# Mutating a nanobody against Cgi121

The nanobody covered a mostly helical surface of Cgi121, an EKC/KEOPS complex subunit from Schizosaccharomyces pombe. There, charged side chains lay among hydrophobic ones, bordered by loops from both ends of the chain.

Target sequence: MILPLFPETQVHVFVYENVSNCAAIHEQLISQNPIYDYAFLDAATILYKKQVYSAIIRALEDRRDEQMKTKTIHSEVILSLSPKTEISSAFRQFSMTKKSKNIVVVKIDSKLTEEEEFERLDKLVEGNRVEFSDEELQKLIDFKVLKKNYKLDPSTLENPLASILSSIALRGYS

Starting nanobody: QVQLVESGGGLVQAGGSLRLSCAASGRTFKGYAMAWFRRAPGKEREFVATISWRGESTFYTDSVKGRFTISRDHAKNTVSLQMNSLRPEDTAVYYCAAEPGYALFDTASEYDYWGQGTRVTVSA

Structure prediction before any mutation:
């Protein structure tokens, strides 16, 4: 898919449930294996499609402006989900871990169609693909984790999406 | 409640300029993208321009690129649309809109807050 703010950048997002090999994937990410050049997110932290797209836009904005804080665009997406500037906290809070069960996988700068990218990714992930939709994400979210990660309190729980999206846009500038 | 109020519309000859303004009341739109849409008679609202909260990311529909400039003033809590080299096809009601975070898409359904609109008429 293409986002209007970055019309020359092709992006794909995939959701997997019941993933059995997160530990193996995690080791490949640490080894910087180029076949695993994706952002692997813990689905327990993602409630909205707009949450992921906003983090992608923020990462692309920072790349364009030479303000990236991490080594790759995919690691920058992980940072961009966080309302805070600390890189290690963002990775602990949003990255897939060895214990993750469900994941959201982001590919930026794809040269492949969605189907072709899926065929590559499906060889790496042992799990069941589900639709990237708010309906499916809602089944996989951990609301306790979401509330903690974005410091949602009673005043923000009426419209958590607005609070989350503005936090992503404001990181480092509030 | 949040209200967006547009101003600066009017009648102008082709080739002329207008500056639209959109003032927010009831709250600041910290961390919100702002946008302009327009609706020509008998047509649906179409996207014109968007600006990020910091004003560093902008996007324009192709038909207005190079002629229109979106800007914002955080101190006044306003968004402006400078419209130059106006054409008769720019005749429309212009609407200000706001969306938390980034303007991910250029469709009206993505925006939560809307003004009532200001009319711009460009005569030949």
């Amino acid at each position: 898919m293409i986002l209007p703010l970055f019309p020359e950048t092709q992006v794909h997002v995939f959701v997997y449930e019941n993933v059995s090999n997160c530990a193996a994937i995690h080791e490949q990410l640490i080894s910087q294996n180029p076949i695993y050049d994706y952002a692997f997110l813990d689905a327990a932290t993602i409630l909205y499609k707009k949450q992921v797209y906003s983090a992608i836009i923020r990462a692309l904005e920072d790349r364009r402006d030479e303000q990236m804080k991490t080594k790759t665009i995919h690691s920058e997406v992980i940072l961009s989900l966080s309302p805070k500037t600390e890189i290690s906290s963002a990775f602990r809070q949003f990255s897939m871990t060895k214990k993750s069960k469900n994941i959201v996988v982001v590919k930026i700068d794809s040269k492949l169609t969605e189907e072709e990218e899926f065929e590559r990714l499906d060889k790496l992930v042992e799990g069941n693909r589900v639709e990237f939709s708010d309906e499916e994400l809602q089944k996989l979210i951990d609301f306790k984790v979401l509330k903690k990660n974005y410091k949602l309190d009673p005043s923000t729980l009426e419209n958590p999406l607005a609070s989350i999206l503005s936090s992503i846009a404001l990181r480092g500038y509030s | 409640q949040v209200q967006l109020v547009e101003s600066g519309g009017g009648l102008v000859q082709a080739g002329g300029s207008l500056r639209l303004s959109c003032a927010a009341s009831g709250r600041t739109f910290k961390g919100y993208a702002m946008a302009w849409f327009r609706r020509a008679p008998g047509k649906e609202r179409e996207f014109v321009a968007t600006i990020s909260w910091r004003g560093e990311s902008t996007f324009y529909t192709d038909s207005v690129k190079g002629r229109f400039t979106i800007s914002r003033d955080h101190a006044k809590n306003t968004v402006s649309l400078q419209m130059n080299s106006l054409r008769p096809e720019d005749t429309a009601v212009y609407y200000c809109a706001a969306e938390p975070g980034y303007a991910l898409f250029d469709t009206a359904s993505e925006y939560d807050y809307w003004g009532q609109g200001t009319r711009v008429t460009v005569s030949a």

All structures and binding effects described here were computed, not measured in a laboratory. Each round mutated the template, meaning the best design so far. Numbering runs sequentially along each chain and follows no antibody scheme.

Round 1. Under E to G at position 56 and G to A at position 101, predicted affinity fell sharply. In the template, E56 hydrogen-bonded through backbone to target R64, and G101 grazed target L165, S166 and A169. The mutant could not be placed reliably, so crowding by the added methyl group was only a possibility.

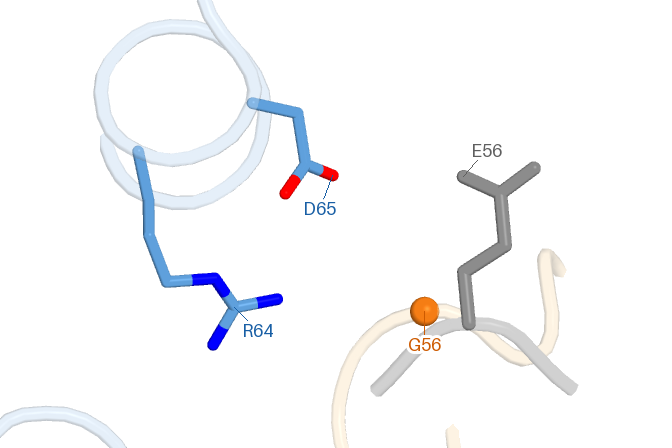
E to G at position 56, with the old side chain gray, the new residue orange, and target R64 and D65 blue. Here and below, any dashes link polar atoms that lie close in one sampled model; the text counts only contacts that most of the models share.

Round 2. The CDR2 mutations T to V at position 50 and E to G at position 56 left predicted binding about as it was. G56 kept the backbone bond to target R64 and shed a negative charge near target D65, while V50 lost a faint contact with target L5. The template stayed, but tolerance of G56 here pointed to A101 as the likelier problem in round 1.

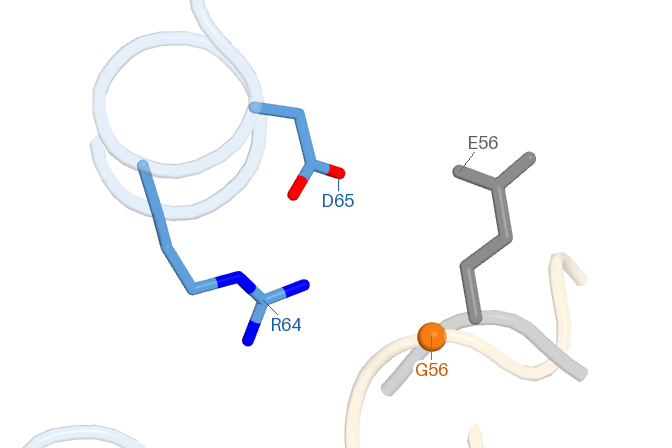
E to G at position 56, beside target R64 and D65.

Round 3. Binding with E to G at position 56 and S to D at position 57 was predicted to worsen greatly. Binder S57 had hydrogen-bonded to target E61 and R64. No dependable complex emerged, but aspartate plausibly brought a repelling charge next to that glutamate.

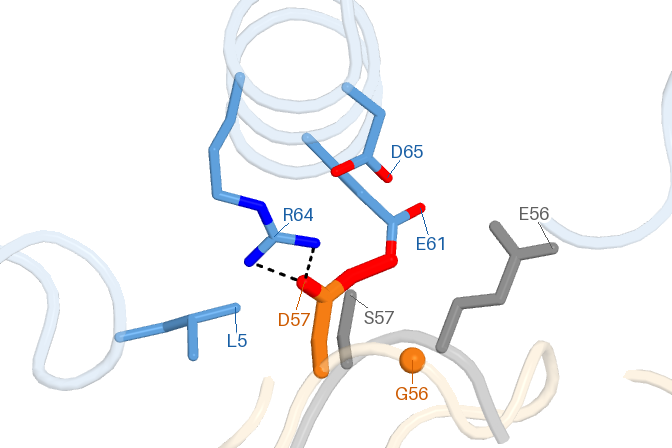
S to D at position 57 and E to G at position 56, with target L5, E61, R64 and D65.

Round 4. Under R to F at position 27, E to S at position 56, F to I at position 59, L to I at position 104 and D to N at position 106, modelled affinity rose. S56 hydrogen-bonded to target E61 and ended the like-charge pairing with target D65. I59 reached target L5 as well as P4, and I104 added target I57 to its packing against K50 and Y53. N106 brushed target P4, while F27 made no lasting contact. Less repulsion and fuller hydrophobic packing may both have helped, though no mutation was tested alone. All five entered the template.

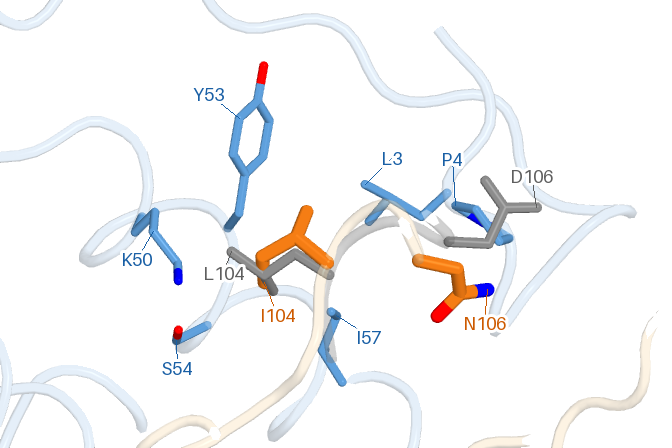
L to I at position 104 and D to N at position 106, with target P4, K50, Y53 and I57.

Round 5. The loop mutations G to T at position 31, F to M at position 105, N to V at position 106 and Y to H at position 113 greatly weakened predicted binding. T31 gained a hydrogen bond to target S166, V106 rested on target P4, and H113 stayed clear of the interface. However, M105 lost the packing that the ring had made with target M1 and Y53, and binder W53 let go of target L170 and Y173. These aromatic contacts may have mattered more than the gains.

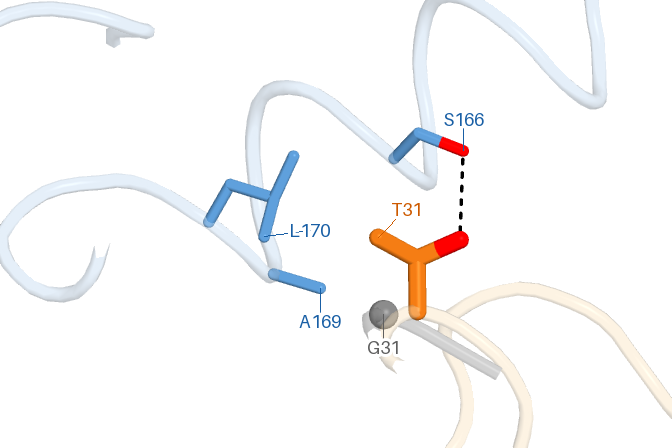
G to T at position 31, with target S166, A169 and L170.

Round 6. Computed binding with S to R at position 56, E to M at position 99, Y to H at position 102 and I to Q at position 104 worsened severely. In the template, Y102 lay against target S54, I57, R58 and A169 and, like S56, hydrogen-bonded to target E61. Binder E99 formed a salt bridge with target K50. More polar residues at 102 and 104 may have undermined the packing, but without a trustworthy model the cause remained open.

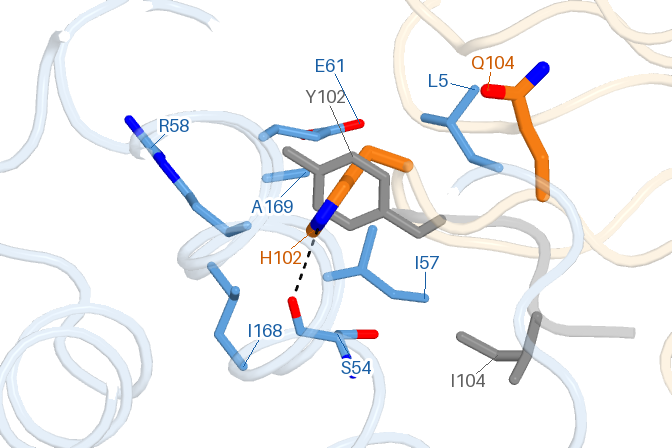
Y to H at position 102 and I to Q at position 104, with target S54, I57, R58, E61 and A169.

Round 7. Under F to R at position 27, I to F at position 59, F to Y at position 105 and T to E at position 107, predicted affinity moved upward. Y105 kept a ring against target M1 and Y53 and also reached target K50. F59 retained only target P4, and neither R27 nor E107 made steady contact. This design became the template. Because it restored positions 27 and 59, their round 4 mutations were probably dispensable.

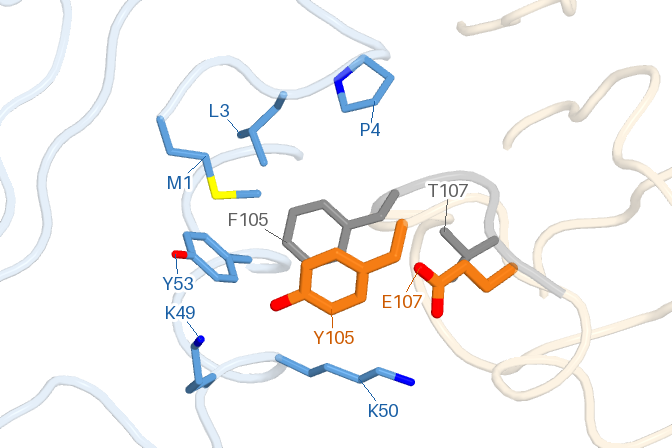
F to Y at position 105 and T to E at position 107, with target M1, K49, K50 and Y53.

Round 8. The binder mutations A to G at position 35, S to A at position 57, T to I at position 58 and S to E at position 109 left modelled binding essentially unchanged. A57 gave up serine's hydroxyl but met target E61 through packing and a backbone hydrogen bond, perhaps an even trade. I58 only skimmed target L5, and G35 and E109 made no steady contact. The template was kept.

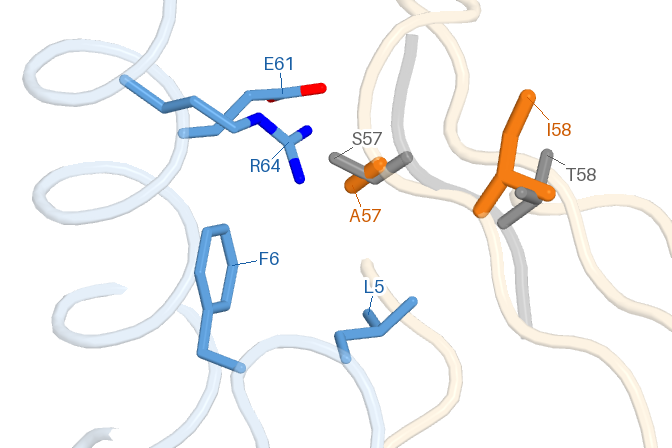
S to A at position 57 and T to I at position 58, with target L5, F6, E61 and R64.

Round 9. Binding with T to L at position 50 and F to Y at position 59 was predicted to worsen. L50 settled against target L5, and Y59 stayed on target P4. Elsewhere, binder I104, Y105 and E110 all lost contact with target K50, suggesting that the extra bulk had shifted CDR3.

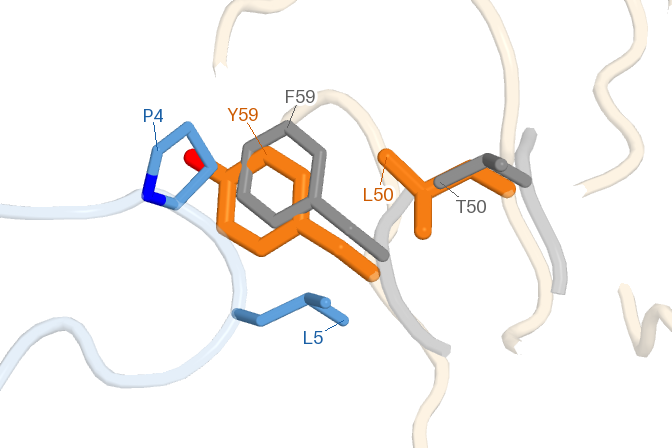
F to Y at position 59 and T to L at position 50, with target P4 and L5.

Round 10. Under A to G at position 35 and E to T at position 107, computed affinity hardly moved, and the template stood. Neither position engaged the target steadily, before or after. E107 therefore seemed an unlikely source of the round 7 gain.

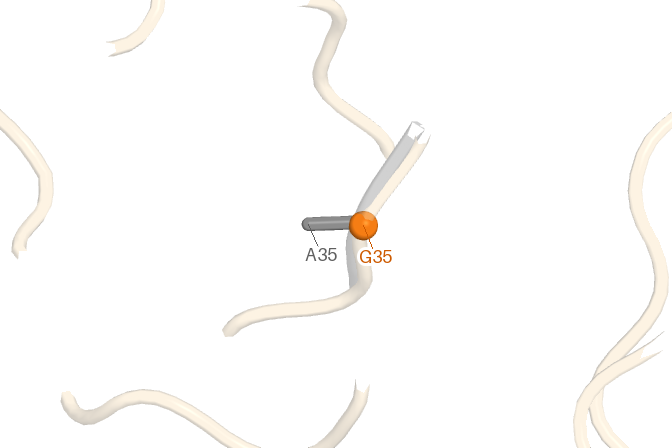
A to G at position 35, with no target residue close enough to draw.

Round 11. The CDR mutations A to G at position 35, S to A at position 57, Y to F at position 105 and E to T at position 107 left predicted binding much the same and were not adopted. A57 again leaned on target E61. F105 lost target K50 but kept M1 and Y53, so the ring appeared more important than its hydroxyl.

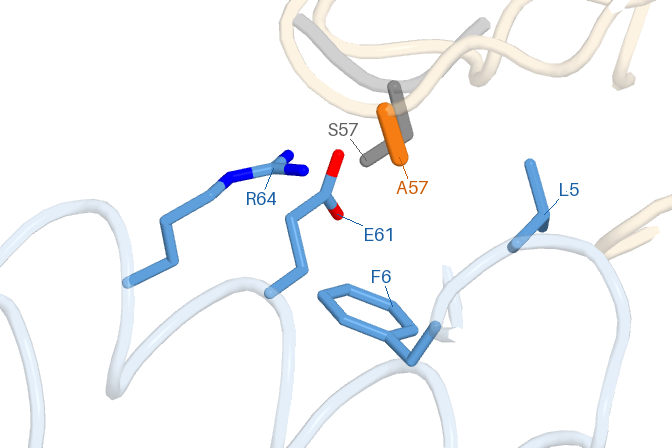
S to A at position 57, with target L5, F6, E61 and R64.

Round 12. Predicted binding with A to G at position 35, S to A at position 57, E to V at position 99 and S to E at position 109 improved slightly, and all four joined the template. Binder A57 and R54 made backbone hydrogen bonds with target E61, while binder Y105 and E110 parted from target K50. E99 had already lost its salt bridge, and V99, G35 and E109 made no steady contact. Round 8 had shown similar contacts, so they did not explain the small gain.

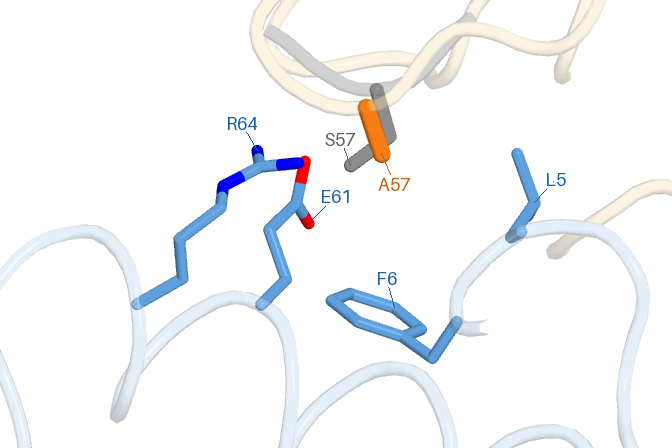
S to A at position 57, near target L5, F6, E61 and R64.

Round 13. Under P to W at position 100, expected affinity dropped steeply. The proline had nestled against target A162 and L165, whereas tryptophan lay on target S166 instead. Binder K30 and Y32 also lost their packing on target L170 and S166, respectively. The large indole probably fitted poorly, and the loop may have missed proline's rigidity.

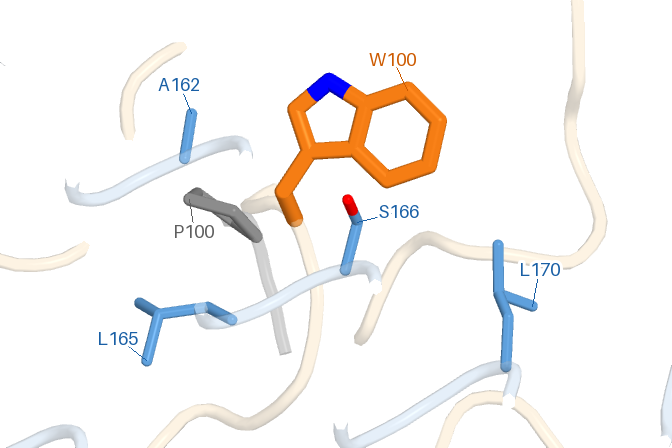
P to W at position 100, with target A162, L165, S166 and L170.

Round 14. The loop mutations T to I at position 58 and E to T at position 107 left computed binding about level and were not kept. I58 only brushed target L5 and R64, and position 107 stayed out of contact. Binder A57 gained packing on target L5 without evident benefit.

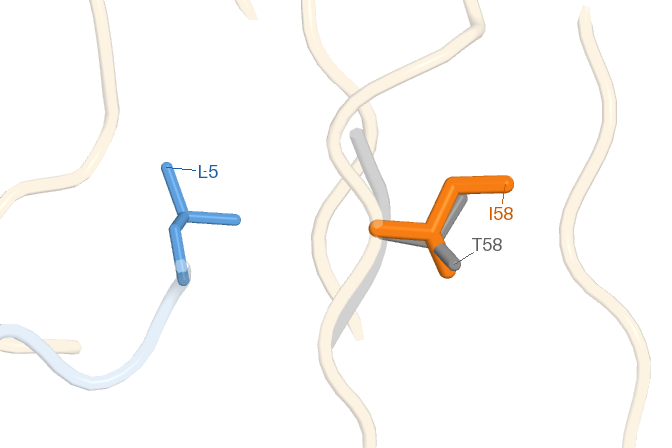
T to I at position 58, beside target L5.

The best design came from round 12 and was predicted to bind far better than the start, with a confidently modelled interface. It carried G35, S56, A57, V99, I104, Y105, N106, E107 and E109.

Final nanobody: QVQLVESGGGLVQAGGSLRLSCAASGRTFKGYAMGWFRRAPGKEREFVATISWRGSATFYTDSVKGRFTISRDHAKNTVSLQMNSLRPEDTAVYYCAAVPGYAIYNEAEEYDYWGQGTRVTVSA

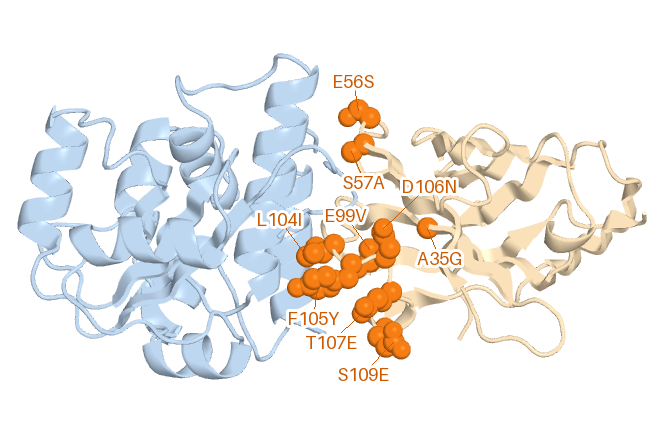
The whole final complex, with the target pale blue, the binder pale orange and side chains that differ from the start as orange spheres.

The predictions favored a largely hydrophobic CDR3: compact P100 against target A162 and L165, Y102 spanning target I57, R58 and A169 while bonding to E61, aliphatic I104 against target K50 and Y53, and an aromatic ring at 105 over target M1 and Y53. In CDR2, they favored small, neutral residues at 56 and 57 facing target E61, R64 and D65. Binder R54 paired with that patch's acids and W53 covered target A169 and L170, though neither was varied. Tryptophan at 100 was clearly disfavored. On the weaker evidence of combined mutations, the predictions also argued against alanine at 101, aspartate at 57, methionine at 105, more polar residues at 102 and 104, and added bulk at 50 and 59 together.